User: The target is organic hydroperoxide resistance protein OhrB from Micrococcales.

Target sequence: MSDPLYTATATSTGNGRSGQVKSDGGRLDLTLAMPPQMGGSGDGTNPEELFAAGFSACFHSALLVAARQDGVALTGSSVTTSVGIGPRENGAFGLSVALRVGLPGLEQEVADRLAERAHQICPYSNATRGNIPVELVAVTDAALEPAAL

Starting minibinder: DSRLNRLGRAFIRLMKRDPERAGELVRELRPELSEEDYALYNDFAMVLFAAAGLGERNIEAMMDRYGFTEEQKRIIRDILERLLRRAQ

Predicted structure:
């Protein structure tokens, strides 16, 4: 594998999940807090939200690439990523991912194929494959589009 | 069964039943804690989360495995007592 064409850098300081994260360019400047489900205040973002945001945006770009390659016109699209965290017995923690791809108005078989191809293109999908569970579902009914937050 | 175990399991039950309320209690207590005690509590919250997910009832034994000292356990016990008192 050749050297990367682009490298982003971020630094965590303070108390980890209760501290701060900043990127070198300053485009990320975030206060972290553990969510209430983990015993925290909830007054900040967390690594699971950051993973979900990155995966959503990246997968969505891969989806648009797949649609263009297949000549499929989209009337709209969305990607909602749910990232779960849980303990493992060895004192470590693991992640799980569910990707919900909104492709309103497409035939279900076409939407399923586009989502699967996006899953092969997306670098987050390729980084997680074979390591953590990643569930993928394509939704074509406009009434079932994921609600924001 | 130690008092720390009972308090820890009680707060786990609150976190599962009503996470919004649990978060509110932590936010309300935060100004009363030093930076050091708050950092310690957040380290402990990782233990609570692990215990809840694994079904571990002996919270204190987990704290021992994670390197919490007797003084740190005393601090955490006080914090848990204060959180649960506010929940009433």
């Amino acid at each position: 594998m050749s050297d990367p064409l682009y490298t982003a850098t971020a630094t965590s300081t303070g108390n980890g999940r209760s501290g701060q994260v900043k990127s070198d360019g300053g485009r990320l400047d975030l206060t972290l807090a553990m969510p209430p489900q983990m015993g925290g205040s909830g007054d900040g973002t967390n690594p699971e939200e950051l993973f979900a945001a990155g995966f959503s945006a990246c997968f969505h770009s891969a989806l648009l690439v797949a649609a263009r390659q297949d000549g499929v016109a989209l009337t709209g699209s969305s990607v909602t990523t749910s990232v779960g965290i849980g303990p493992r017995e060895n004192g470590a923690f693991g992640l799980s991912v569910a990707l919900r791809v909104g492709l309103p108005g497409l035939e279900q078989e076409v939407a399923d194929r586009l989502a699967e191809r996006a899953h092969q293109i997306c670098p987050y999908s390729n980084a997680t494959r074979g390591n953590i569970p990643v569930e993928l579902v394509a939704v074509t009914d406009a009434a079932l589009e994921p609600a924001a937050l | 069964d130690s008092r720390l175990n009972r308090l820890g399991r009680a707060f786990i039950r609150l976190m599962k039943r009503d996470p919004e309320r649990a978060g509110e209690l932590v936010r309300e207590l935060r100004p009363e804690l030093s930076e050091e005690d708050y950092a310690l509590y957040n380290d402990f919250a990782m233990v609570l989360f692990a215990a809840a997910g694994l079904g571990e009832r002996n919270i204190e034994a987990m704290m021992d495995r994670y390197g919490f000292t007797e003084e740190q356990k005393r601090i955490i016990r006080d914090i848990l007592e204060r959180l649960l008192r506010r929940a009433q």

Model: All structures and binding outcomes here are computed predictions, not measurements.

User: The first trial is V26L, in binder helix 2. Is binding enhanced?

Model: No, predicted binding is essentially unaltered. Leucine rests against target G40 and S41 just as valine does, so its extra carbon seems to add little on this loop. The starting design remains the parent.

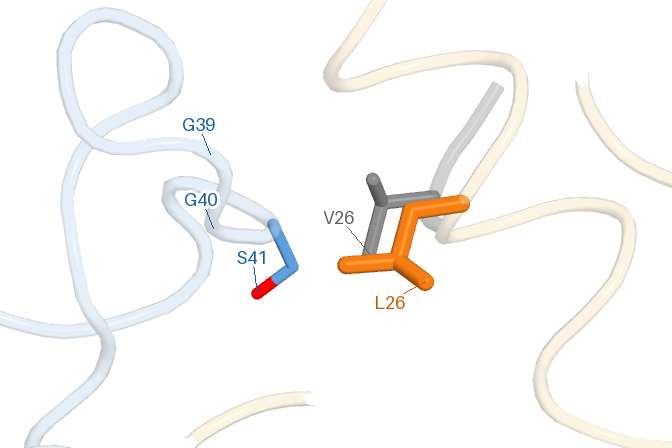
V26L beside target G39, G40 and S41, with the old side chain gray, the new one orange and target residues blue. Dashes in these pictures mark polar contacts in a single prediction; the discussion ignores those that don't recur across predictions.

User: After D43N, in helix 3, how well does the binder bind?

Model: Probably better than before. The aspartate has no consistent partner on the target, while the asparagine grazes target N15. That contact is faint, but a neutral, polar amide may suit this spot better than a negative charge. D43N joins the parent.

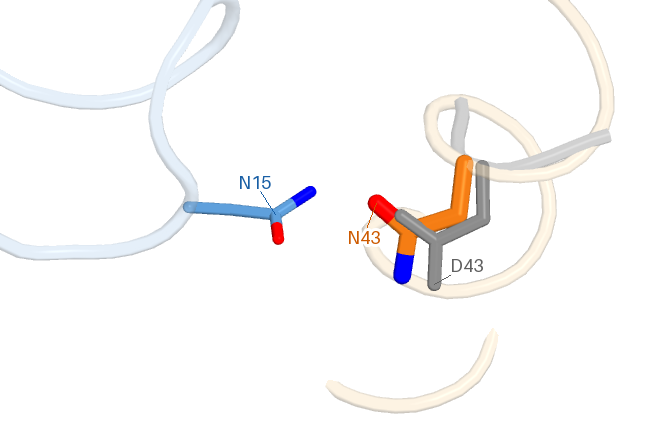
D43N near target N15.

User: What's the verdict on A45Q with A50R, both in helix 3?

Model: Unfavorable: much weaker predicted binding. Q45 keeps alanine's contacts with target M34 and G39 and adds a hydrogen bond to the G39 backbone. R50 gives up alanine's contact with target F93, instead lying against P87 and G91 and bonding to the backbone of R88 and A92. Elsewhere, binder N42 gains a hydrogen bond to target S18, but binder A39 and M46 lose target N15 and R17, respectively. The new polar bonds may not repay the disturbed packing. Neither mutation is kept.

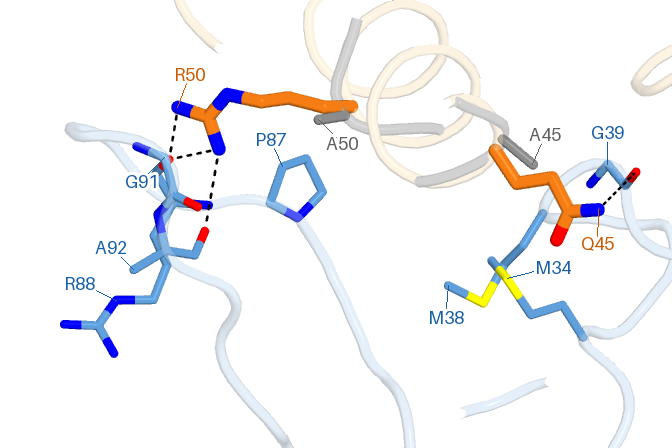
A45Q and A50R among target M34, G39, P87, R88, G91 and A92.

User: Does G23T with A39H enhance binding?

Model: No, predicted binding is greatly diminished, and the variant cannot be placed reliably on the target. In the parent, G23 in helix 2 skims target P36, G40 and S41, while A39 in helix 3 touches target N15 and bonds to it through its own backbone. Either larger side chain could crowd these close approaches. The parent stays.

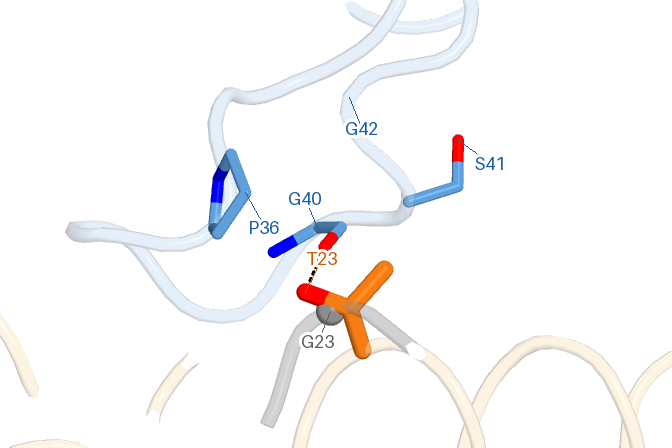
G23T beside target P36, G40, S41 and G42.

User: How well does it bind after P19L and R27N, in helix 2?

Model: Probably far less well, with no dependable bound structure. The parent's P19 sits against target P36 and Q37, and its R27 lies along target S41 and D43, hydrogen bonding to the S41 backbone. Asparagine may be too short for that bond, though losing the rigid proline could matter too. Both mutations are dropped.

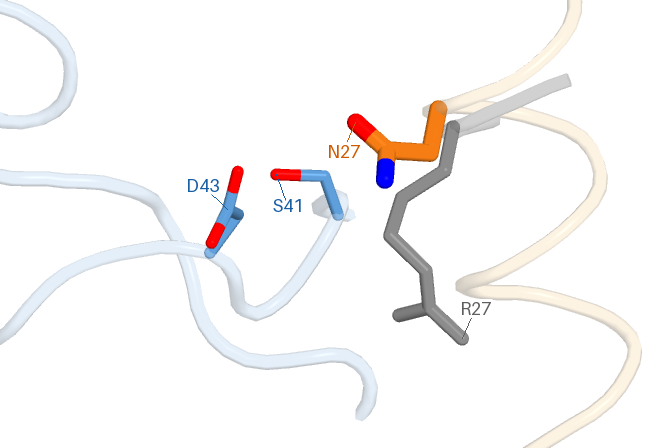
R27N near target S41 and D43.

User: What's the verdict on V26I with N42F?

Model: Unfavorable: predicted binding is much weaker, and the binding position becomes uncertain. The parent's V26 touches target G40 and S41, and its N42 in helix 3 touches target S18. Since leucine is tolerated at 26, a bulky ring beside that small polar serine is the likelier problem, though this pair cannot prove it. The parent is unchanged.

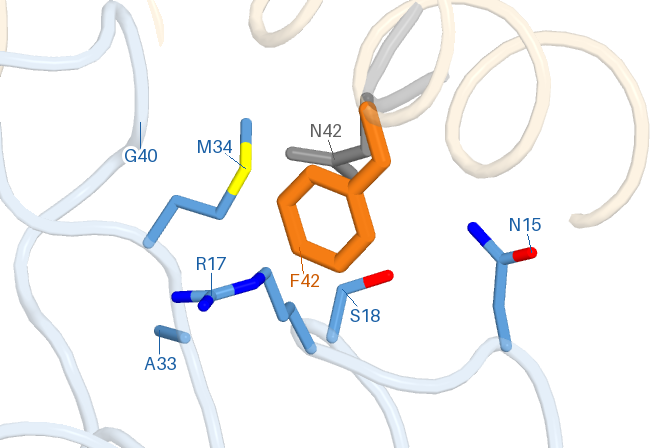
N42F, laid onto the parent's pose, with target N15, R17, S18, M34 and G40.

User: Do A45Y and L54W, in helix 3, enhance binding?

Model: No, it is predicted to fall sharply, and no convincing complex emerges. In the parent, A45 nestles against target M34 and G39, and L54 against target P87. Large, rigid aromatic rings may not fit at one or both sites. Neither is carried forward.

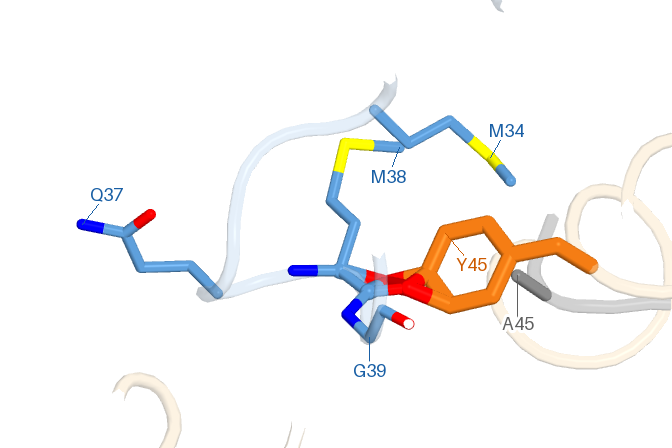
A45Y beside target M34, Q37, M38 and G39.

User: After M15I and A39D, how well does it bind?

Model: Probably better than before. In helix 1, I15 keeps methionine's contact with target G39 and trades target M38 for Q37. D39 retains alanine's contact and backbone hydrogen bond with target N15, and binder N43 now hydrogen bonds to N15 too. Firmer anchoring there may explain the gain, but neither mutation can be credited alone. Both enter the parent.

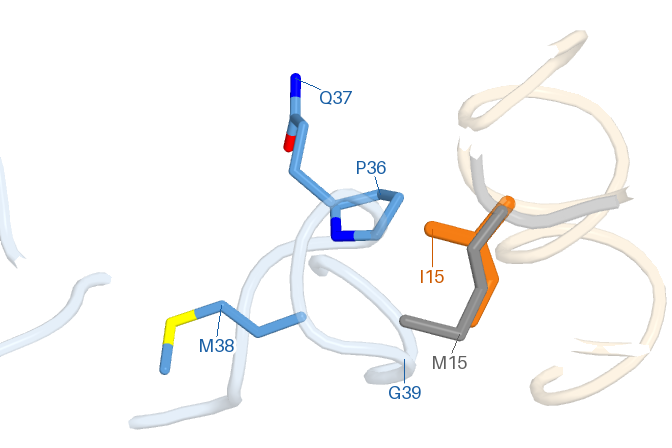
M15I beside target P36, Q37, M38 and G39.

User: What's the verdict on R27Q with Y41R?

Model: Unfavorable: much weaker predicted binding, with no trustworthy placement. The parent's R27 hydrogen bonds to the backbone of target S41, and its Y41 in helix 3 to that of target G39. Replacing both changes the reach and shape of the donors, which may release this loop. The parent stands.

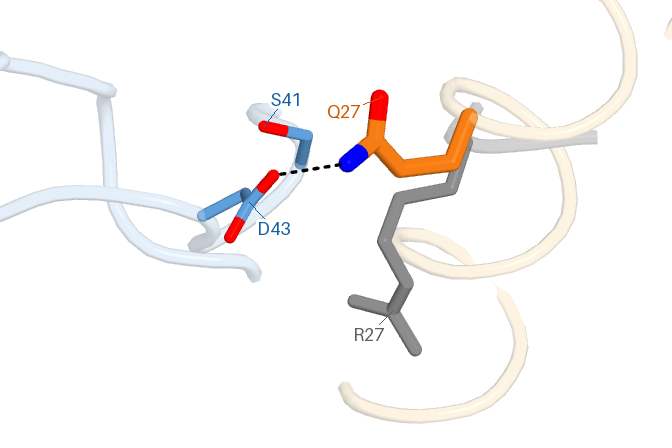
R27Q near target S41 and D43.

User: Is binding enhanced by V26A with N43L?

Model: No, it is greatly diminished in the prediction. A26 still touches target G40 but misses S41, and leucine cannot make asparagine's hydrogen bond to target N15. Binder P19 also loses target Q37. Other contacts rearrange, including a new salt bridge from binder R27 to target D43, but apparently do not compensate. The pair is discarded.

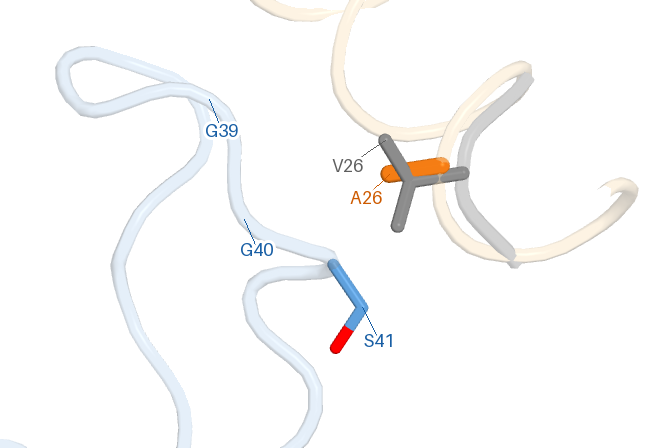
V26A beside target G39, G40 and S41.

User: How well does it bind after F49L, in helix 3?

Model: Probably far less well. Phenylalanine spans target M38, I85, G86 and F93, whereas leucine reaches only M38 and F93, and binder M46 loses target M38. Leucine is still hydrophobic, so its branched shape may fit poorly here and unsettle its neighbor. The parent keeps F49.

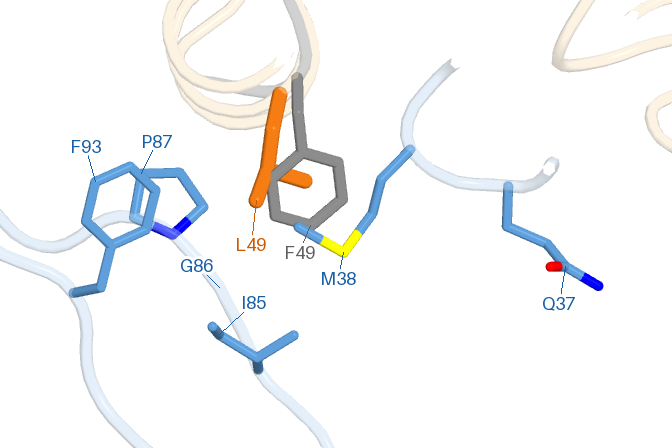
F49L among target Q37, M38, I85, G86, P87 and F93.

User: What's the verdict on D39A with N42D?

Model: Unfavorable: much weaker computed binding. A39 only brushes target N15, without the backbone bond that D39 makes, and binder N43 loses its bond to N15 as well. D42 forms a hydrogen bond to target S18, which asparagine simply rests against. The loosened hold on N15 plausibly outweighs that gain. Neither mutation stays.

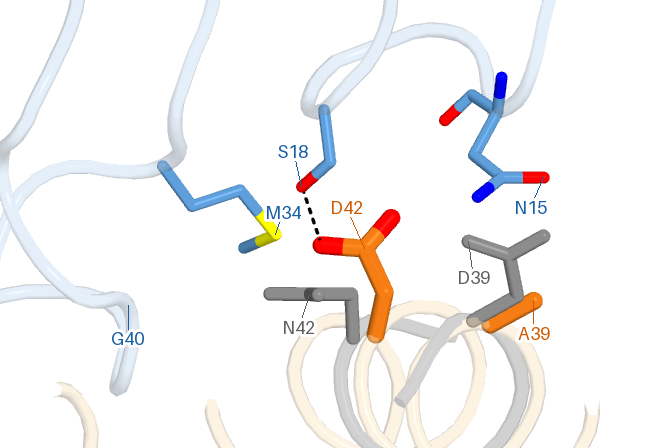
D39A and N42D near target N15, S18, M34 and G40.

User: Do R13A in helix 1 and R77E in helix 5 enhance binding?

Model: No, predicted binding is diminished. Neither position contacts the target consistently, before or after. Yet binder I15 loses target Q37, binder P19 loses target P36, and binder D39 loses its backbone bond to target N15, while binder Y41 settles against target G39. Altered charge or helix packing might be responsible, but direct contacts don't explain it. Both arginines remain.

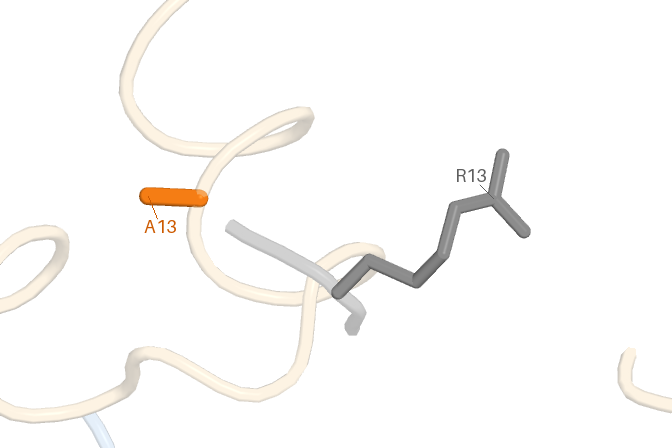
R13A, with the parent laid onto the new pose and no target residue close enough to draw.

User: After I15M and N42Q, how well does it bind?

Model: Probably much less well. M15 returns from target Q37 to M38, keeping G39. The longer Q42 adds a hydrogen bond to target S18 and reaches target M34. Binder D39 gains a bond to target N15, but binder N43 loses its own. That loss recurs in several weakened variants, suggesting it matters. The parent is retained.

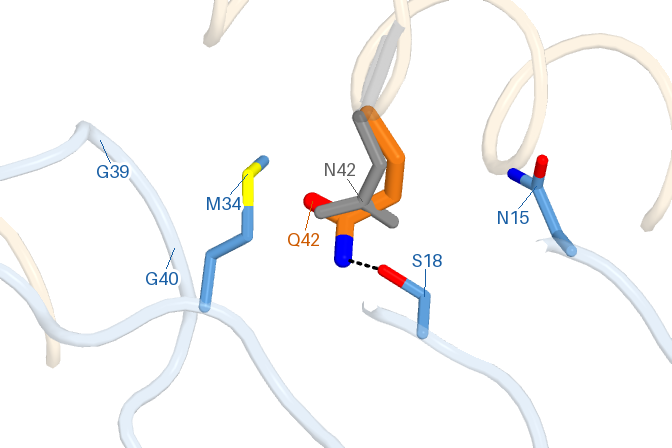
N42Q among target N15, S18, M34, G39 and G40.

User: What's the verdict on G23A with F49M?

Model: Favorable: stronger predicted binding. A23 sits against target P36 and S41, which glycine only skims, and binder E20 now meets P36 too. Alanine may fill a small gap while steadying helix 2. M49 keeps only target M38 of phenylalanine's partners, and binder A45 loses target M34. Lost contacts alone therefore don't explain the F49L result: flexible methionine may fit where leucine does not, or A23 may offset a cost. Both mutations join the parent.

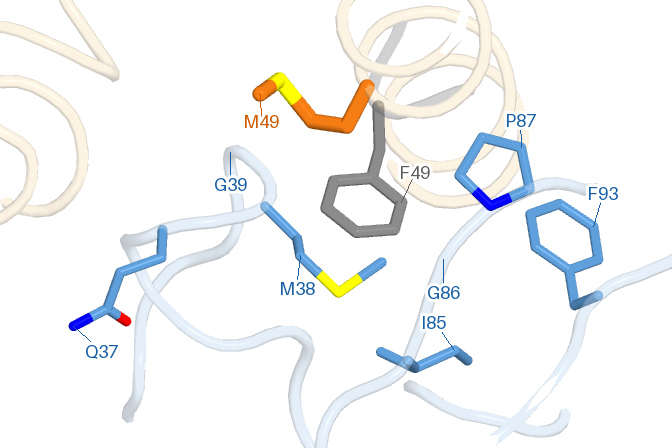
F49M among target Q37, M38, G39, I85, G86, P87 and F93.

User: Is binding enhanced by A45L with Y66R?

Model: Yes, it is predicted to be enhanced. L45 keeps alanine's contact with target G39 and regains target M34, a natural partner for a nonpolar side chain. In helix 4, R66 gives up tyrosine's hydrogen bond to the backbone of target G91 and only grazes that residue. Leucine's packing is the more visible explanation, though its effect is not isolated. Both are kept.

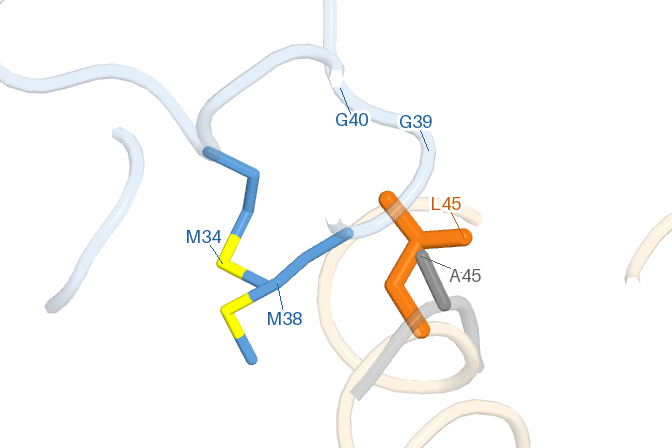
A45L beside target M34, M38, G39 and G40.

User: Which design is best overall?

Model: This last one, carrying M15I, G23A, A39D, D43N, A45L, F49M and Y66R. It is predicted to bind far better than the start, with a confidently modelled interface.

Final minibinder: DSRLNRLGRAFIRLIKRDPERAAELVRELRPELSEEDYDLYNNFLMVLMAAAGLGERNIEAMMDRRGFTEEQKRIIRDILERLLRRAQ

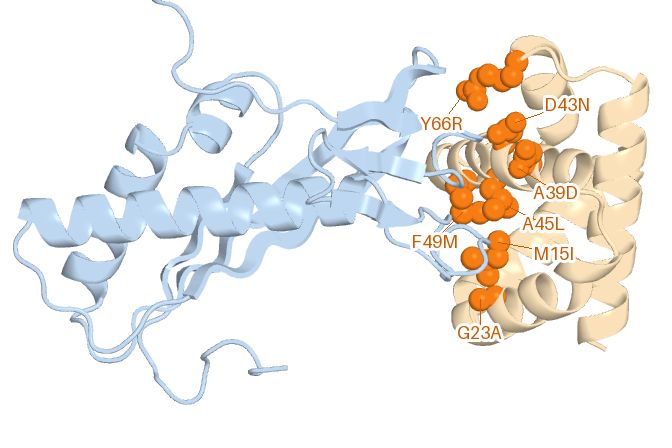
The final complex, with the target pale blue, the binder pale orange and side chains that differ from the start as orange spheres.

User: What does this target want from a binder?

Model: The predictions favor a nonpolar face on helix 3, with binder L45, M46, M49, A50 and L54 covering target M34, M38, P87 and F93. The target loop from P36 to S41 is met by compact binder residues: I15, P19, A23 and valine at 26, where leucine does about as well. Binder R27 and Y41 supply hydrogen bonds to that loop's backbone. Beside target N15 and S18, the favored arrangement is short and polar: binder D39, N42 and N43.

The predictions disfavor leucine at binder position 49. More tentatively, since these mutations come in pairs, they argue against replacing binder N42 or R27, bulky rings at 39, 45 or 54, threonine at 23, long polar side chains at 45 or 50, and removing the noncontacting arginines at 13 and 77. They favor a close fit that preserves the bonds to target N15 over extra hydrogen bonds gained at its expense.